# Side-chain replacements in a minibinder against a Synergistales radical SAM-linked protein

The binder covers a patch of helices and loops on a radical SAM-linked protein from Synergistales. Much of this surface is nonpolar, made of prolines, valines, leucine and aromatic rings, with a few charged side chains among them.

Target sequence: MIVRILYEKLGPVCFVPHVEMPTLFSRSMRRAGIRQTFTEGMSPHPKISLGPPLPVGVFSLCELADLWLDEEDPSCMDRLNDYLPEGLRVKRACRADGRSLSKSCDGAQYLLCFKVNEMSKAAAGILSSRVEKIGPSSVGKCLDVIMLKPYEASPAMFVKLLSSEGVISSWGDIRIVRTKLGRWDGHEVISLL

Starting minibinder, 63 residues: NKKEEAFDTFYYLLTKGDDREKLYEAFKDVVELNKEDKDLRELSEKDIRSKSDGAFDIIMELK

Here is the predicted structure of the unmutated complex.
Amino acid sequence: MIVRILYEKLGPVCFVPHVEMPTLFSRSMRRAGIRQTFTEGMSPHPKISLGPPLPVGVFSLCELADLWLDEEDPSCMDRLNDYLPEGLRVKRACRADGRSLSKSCDGAQYLLCFKVNEMSKAAAGILSSRVEKIGPSSVGKCLDVIMLKPYEASPAMFVKLLSSEGVISSWGDIRIVRTKLGRWDGHEVISLL
Amino acid sequence: NKKEEAFDTFYYLLTKGDDREKLYEAFKDVVELNKEDKDLRELSEKDIRSKSDGAFDIIMELK
């Protein structure tokens, strides 16, 4: 069975590298007694497909993964949460529809938070030609940003561009939260779950 | 193996540690052993320090 999960990545665990997430999930699933399907061949590995890369230190409310399991029901993910570290939690789980994450997920939304309003206004001016949509958030000193093709376009671009333009000095001057992942319908990002 | 050991050390310090410099060194080791990841490969020394300090500050806020 292929289970698609929507999970959050908050607090210190947002510094666990994206490439280490399969290891972390597999260890937690083993402790939870959840059986994973393995690849064939000489060096079998658990079958896991991750959503778009997330840079270290970017928070997310909406990470995606597909898990190949020797289980009968996606509800086994409720047990997994008891074995996940603080800040990492499966919010929703369902059987995958057979379409890969890389083909299904073509839009992402982010919240970019700055120390002062002047930084957010300067950032909006610089980013407006580089992203699909951008505007002030209801939360002060923050921007809501839509950037398409998240497998190809990393939120690290925000830091690279804004620091090259002198708006920020480093990753420490901006908080980035991925708030939506899914299908771009021309107006908004629609969640896959 | 070395990559798994580096991650385990970093993960322990990230969740249970209270030493800023040990966290920084552990994160640096993880970065060096994961050069296949574009986002990690492109981190400067300044980025590594900044991200490690950010992680430590979050850990201390939650205590």

Nothing was measured in a laboratory: all structures and outcomes were computed. Each round altered the current lead, initially the starting design, and was compared with it. All replacements were made in the binder.

## Round 1: F10W and D37Q

Combining F10W in helix 1 with D37Q in a loop decreased predicted affinity. One replacement enlarged an aromatic ring and the other removed a negative charge. Neither the starting design nor this variant could be placed reliably on the target, so contacts could not explain the result.

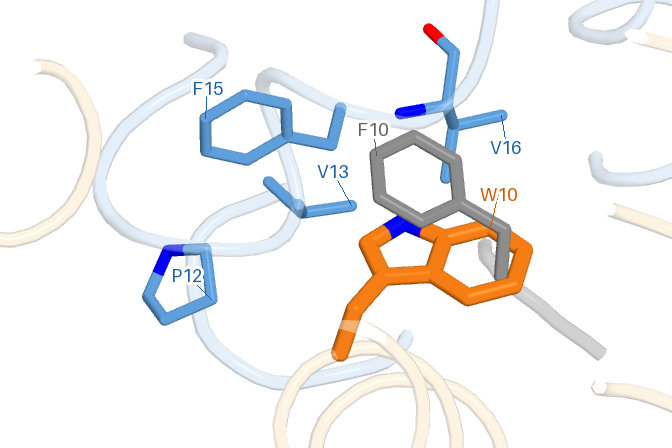
F10W near target P12, V13, F15 and V16, with the old binder overlaid on the new pose (old side chain gray, new orange, target residues blue). Here and below, any dashes link polar atoms that lie close in one sampled model; some don't hold up in repeat predictions, and the text doesn't count them.

## Round 2: D37Y and D39R

With D37Y in the loop and D39R in helix 3, predicted affinity decreased. Two acids gave way to an aromatic ring and a positive charge, and the binding geometry remained uncertain.

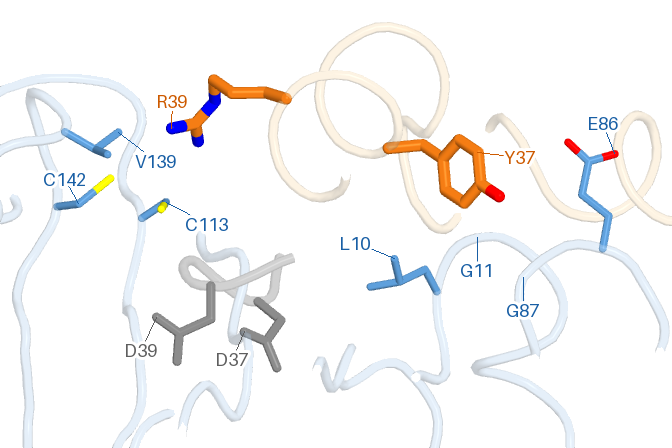
D37Y and D39R near target L10, G11, E86 and C113, with the old binder overlaid on the new pose.

## Round 3: L40F and K51G

L40F in helix 3 and K51G in helix 4 lowered predicted affinity. Phenylalanine adds bulk and glycine tends to loosen helices, but without a dependable pose either explanation was conjecture.

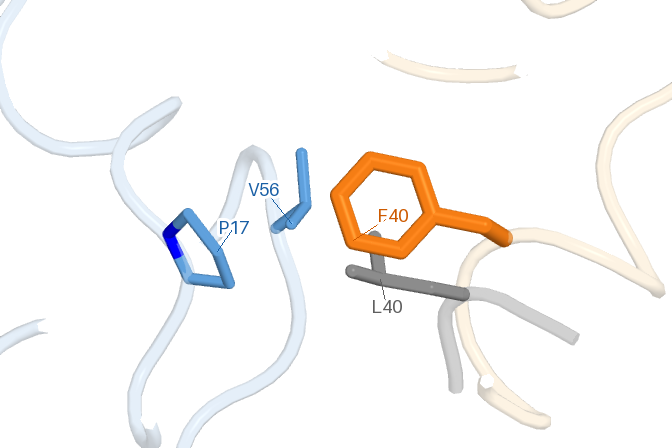
L40F beside target P17 and V56.

## Round 4: D8N, L14F and D37L

Predicted affinity fell when D8N and L14F in helix 1 accompanied D37L in the loop. The binder became less acidic and more hydrophobic, yet its placement stayed unresolved.

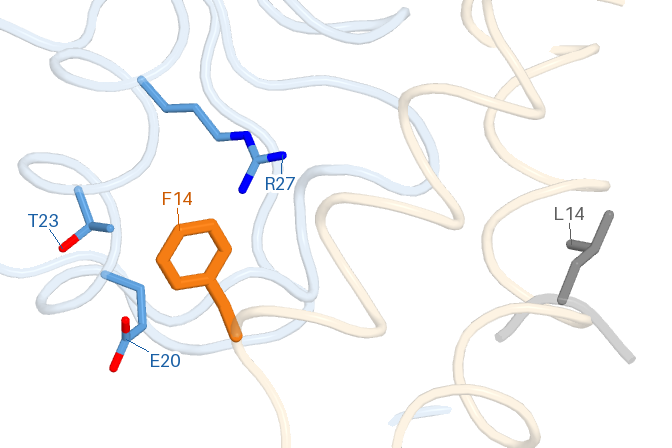
L14F near target E20, T23 and R27, with the old binder overlaid on the new pose.

## Round 5: L14R and L62H

The pair L14R and L62H decreased predicted affinity. Leucines in helices 1 and 4 became more polar residues, perhaps costing nonpolar packing, although no trustworthy contacts were available to check this.

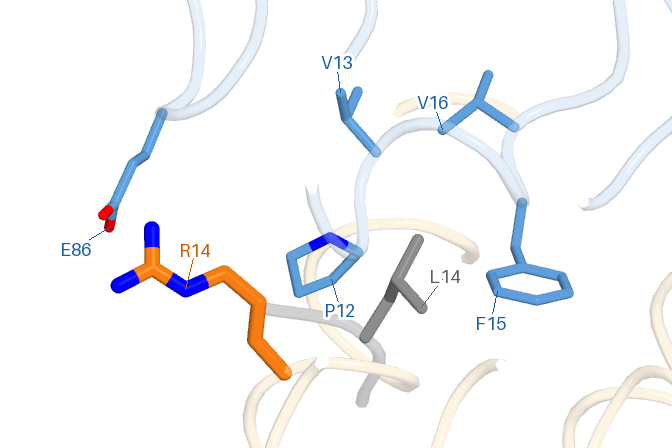
L14R beside target P12, V13, F15, V16 and E86.

## Round 6: E4K and F7L

E4K and F7L left predicted affinity essentially unchanged. Reversing a charge and exchanging a ring for a branched chain in helix 1 did not settle the pose, and neither replacement was kept.

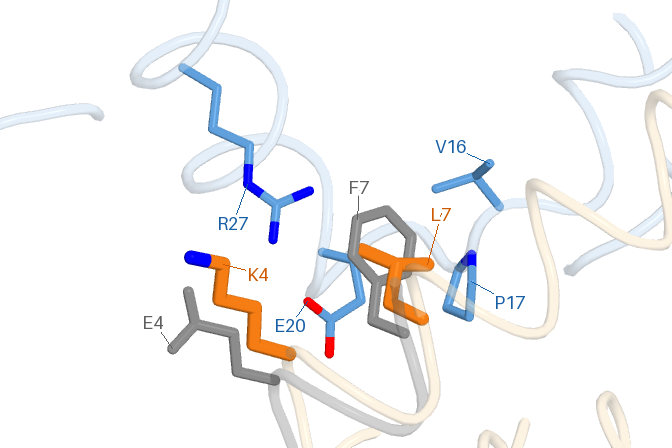
F7L and E4K beside target V16, P17, E20 and R27.

## Round 7: E4P, D8N and D47G

A decrease in predicted affinity followed E4P, D8N and D47G. All three removed acids, and proline and glycine may have weakened helices 1 and 4, respectively. The interface remained undefined.

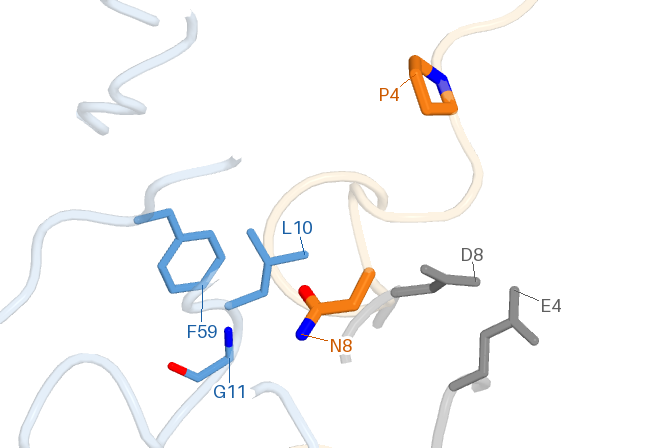
D8N and E4P near target L10, G11 and F59, with the old binder overlaid on the new pose.

## Round 8: F7A and V30M

F7A in helix 1, paired with V30M in helix 2, reduced predicted affinity. Alanine removed a large nonpolar surface while methionine lengthened a side chain, but the model was too uncertain to show what either touched.

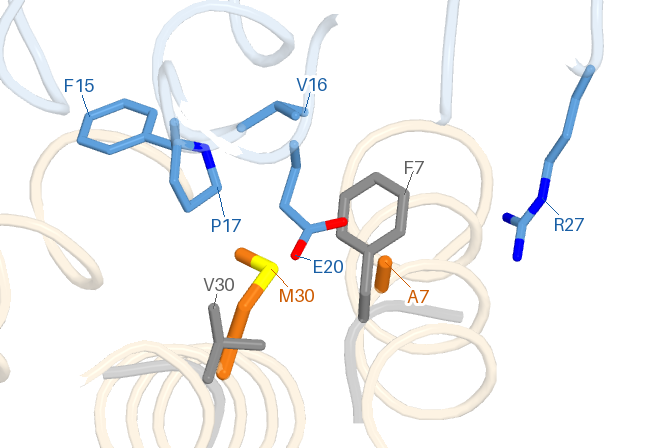
F7A and V30M beside target F15, V16, P17, E20 and R27.

## Round 9: D47V and S50N

Predicted affinity decreased with D47V and S50N, again without a reliable pose. Both sat in helix 4, and neither valine nor asparagine favors a helix. The starting design remained the current lead.

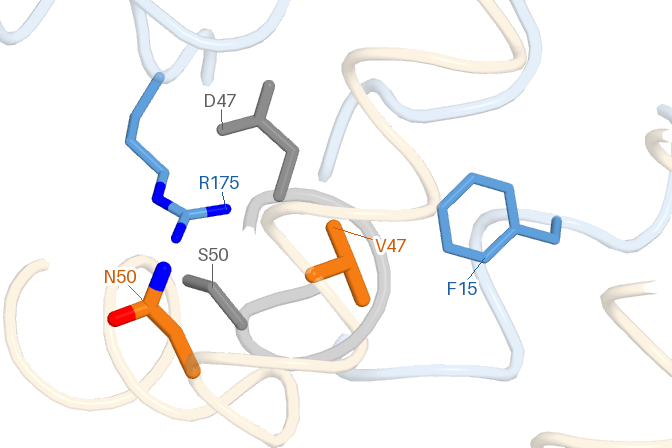
S50N and D47V near target F15 and R175, with the old binder overlaid on the new pose.

## Round 10: E4L, S50I and L62M

Together, E4L, S50I and L62M increased predicted affinity greatly, and the binder now took a well-defined position. In helix 4, I50 packed against target W171, while M62 lay against target P12 and E86. L4, in helix 1, only grazed target T23 and R27.

Isoleucine offers a tryptophan ring more nonpolar surface than serine does, and flexible methionine can fit around a proline. Either may have helped, but their effects were not separated. All three replacements were carried forward.

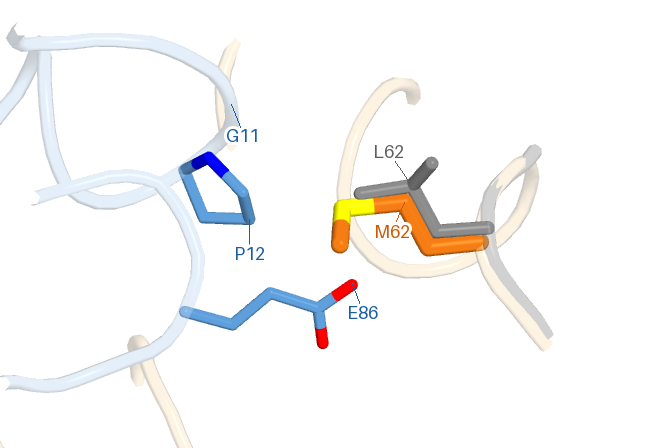
L62M beside target G11, P12 and E86.

## Round 11: F10Y and I58M

Predicted affinity rose sharply with F10Y and I58M. Binder F10 had rested against target F15, and tyrosine preserved that packing while adding a hydrogen bond to the same residue's backbone. In helix 4, M58 met target G11, P12, F15 and F59, as isoleucine had.

Elsewhere, binder F7 gained packing with target L24, while binder Y11, L40 and K51 lost it with target P85, V56 and F15, respectively. The hydrogen bond was a plausible source of the increase, though methionine may also have fitted better. This variant became the current lead.

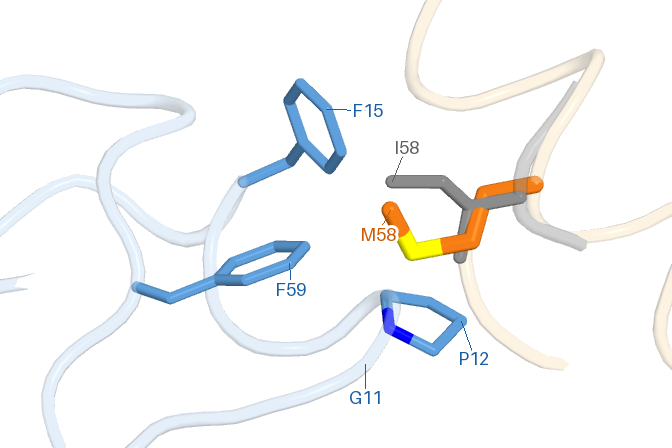
I58M beside target G11, P12, F15 and F59.

## Round 12: Y10F, L40V and M62K

Y10F, L40V and M62K produced a large decrease in predicted affinity. Binder F10 still touched target F15 but lacked the hydroxyl for the hydrogen bond. Binder L40 had packed against target P17, whereas the shorter valine only brushed P17 and V56. Binder K62 kept contact with target P12 and added a salt bridge to target E86.

Among other shifts, binder L14 left target F15, and binder E42 lost its salt bridge to target K160. The losses apparently outweighed the new charge pair, and the current lead stood.

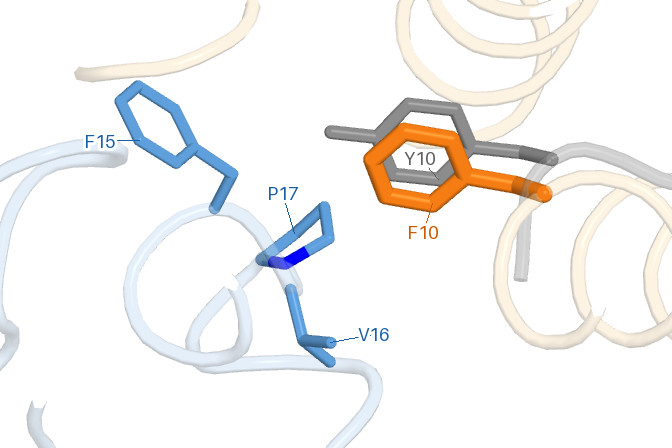
Y10F beside target F15, V16 and P17.

## Round 13: E42F and K51S

After E42F and K51S, predicted affinity dropped steeply. In the current lead, E42 in helix 3 paired with target K160, while binder K51 hydrogen-bonded to the backbone of target V56 and lay against V56 and W171. Phenylalanine cannot form a salt bridge, and serine lacks lysine's reach. Either loss could have mattered, but the variant had no dependable pose to inspect.

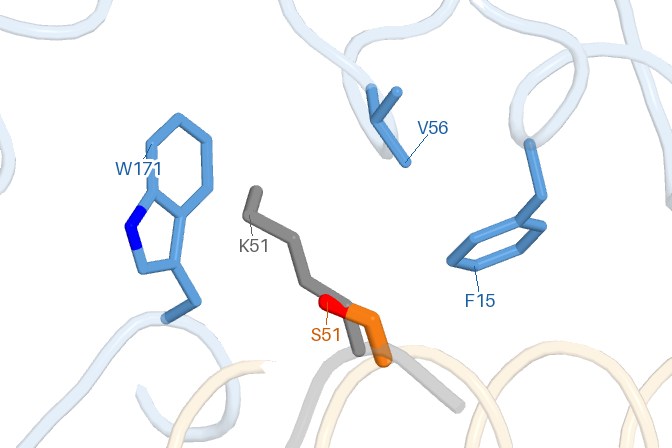
K51S beside target F15, V56 and W171.

## Round 14: Y10L and L40I

Y10L with L40I decreased predicted affinity markedly. Binder L10 lost the hydrogen bond and scarcely reached target F15 and P17, whereas binder I40 preserved the packing against target P17. Nearby contacts also shifted, with binder Y11 leaving target V16. Read alongside round 12, this pointed toward the tyrosine's importance, although both variants also altered position 40.

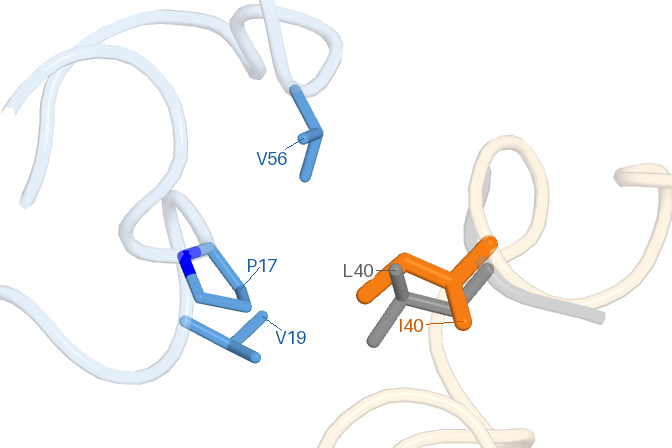
L40I beside target P17, V19 and V56.

## Round 15: Y11L and G54L

Predicted affinity increased with Y11L and G54L. In helix 4, G54 had made only glancing contact with target F15, while leucine packed against target F15, W171 and G172, probably filling unused space. In helix 1, L11 retained tyrosine's contact with target L24 but gave up target V16.

Binder L14 now reached that valine, and binder D39 gained a hydrogen bond to the backbone of target V56. Both replacements entered the current lead, their separate contributions unknown.

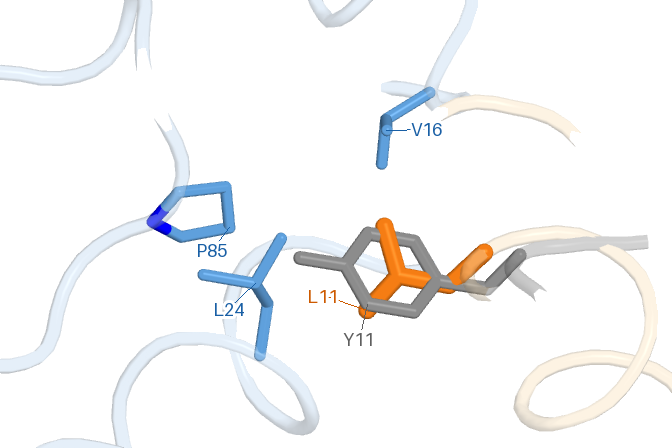
Y11L beside target V16, L24 and P85.

## Round 16: F7P and A55V

A large decrease in predicted affinity accompanied F7P and A55V, and the pose became uncertain. Binder F7 had covered target V16, E20, T23 and L24, while binder A55 sat against target F15. Proline removed the aromatic ring and may have distorted helix 1, and valine may have crowded a close fit at helix 4.

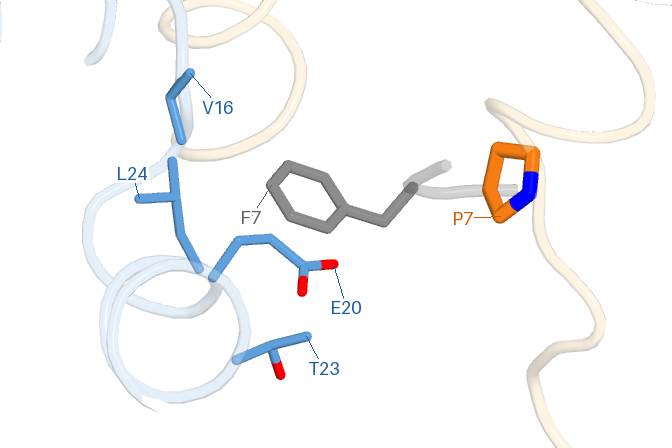
F7P near target V16, E20, T23 and L24, with the variant overlaid on the earlier design's pose.

## Round 17: F27H, D47K and L54V

F27H, D47K and L54V lowered predicted affinity substantially. Previously, F27 in helix 2 had packed against target V56, binder D47 had skimmed target W171, and binder L54 had spanned target F15, W171 and G172. A more polar ring, a reversed charge or a shorter side chain could each have been responsible, and the variant could not be positioned with confidence.

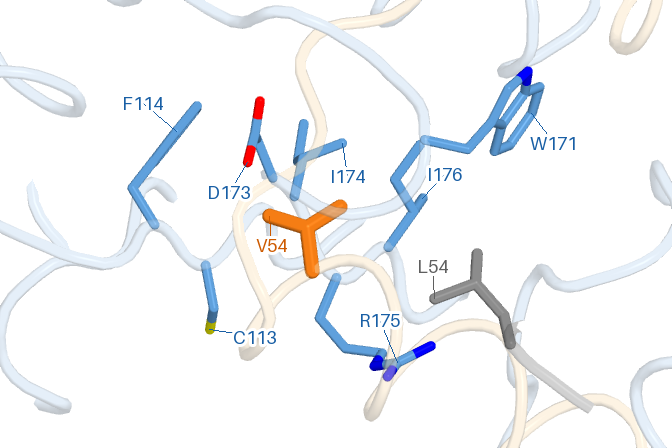
L54V near target W171, D173, I174 and R175, with the variant overlaid on the earlier design's pose.

## The design with E4L, F10Y, Y11L, S50I, G54L, I58M and L62M

The variant from round 15 ranked highest, with predicted affinity far above that of the starting design.

Final sequence: NKKLEAFDTYLYLLTKGDDREKLYEAFKDVVELNKEDKDLRELSEKDIRIKSDLAFDMIMEMK

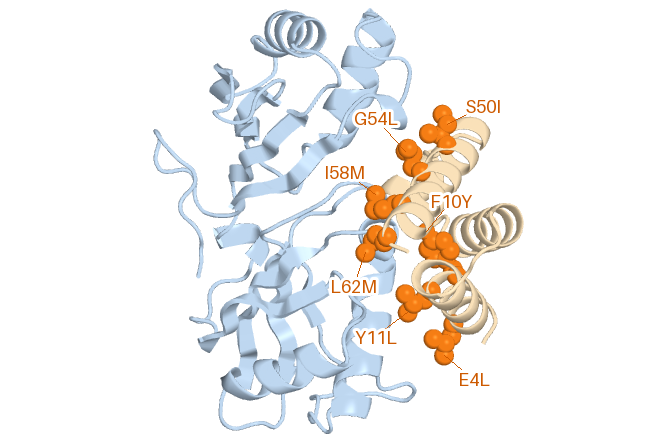
The whole final complex, with the target pale blue, the binder pale orange and side chains that differ from the start as orange spheres.

The predictions favored a nonpolar enclosure around target P12 and F15, built from binder Y10, L14, L54, A55, M58, I59 and M62. Tyrosine at position 10 combined packing with a backbone hydrogen bond, leucine at 54 reached across to target W171, and methionines at 58 and 62 supplied flexible bulk. Alongside them, binder F7 and L11 covered target L24, binder L40 met target P17, and binder F27 met target V56.

Polar side chains completed the modelled interface. Binder D8 paired with target R27, binder N34 hydrogen-bonded to target E20, and binder D39 and K51 engaged the backbone of target V56.

Because replacements came in groups, preferences at single positions remained inferences. Within that limit, the predictions favored keeping Y10 and the long K51, aromatic rings at 7 and 27, leucines at 40 and 54, and a small residue at 55. They disfavored variants that put proline or glycine into helices, shortened the side chains at 10, 51 or 54, or made the nonpolar positions 14, 27 or 62 polar.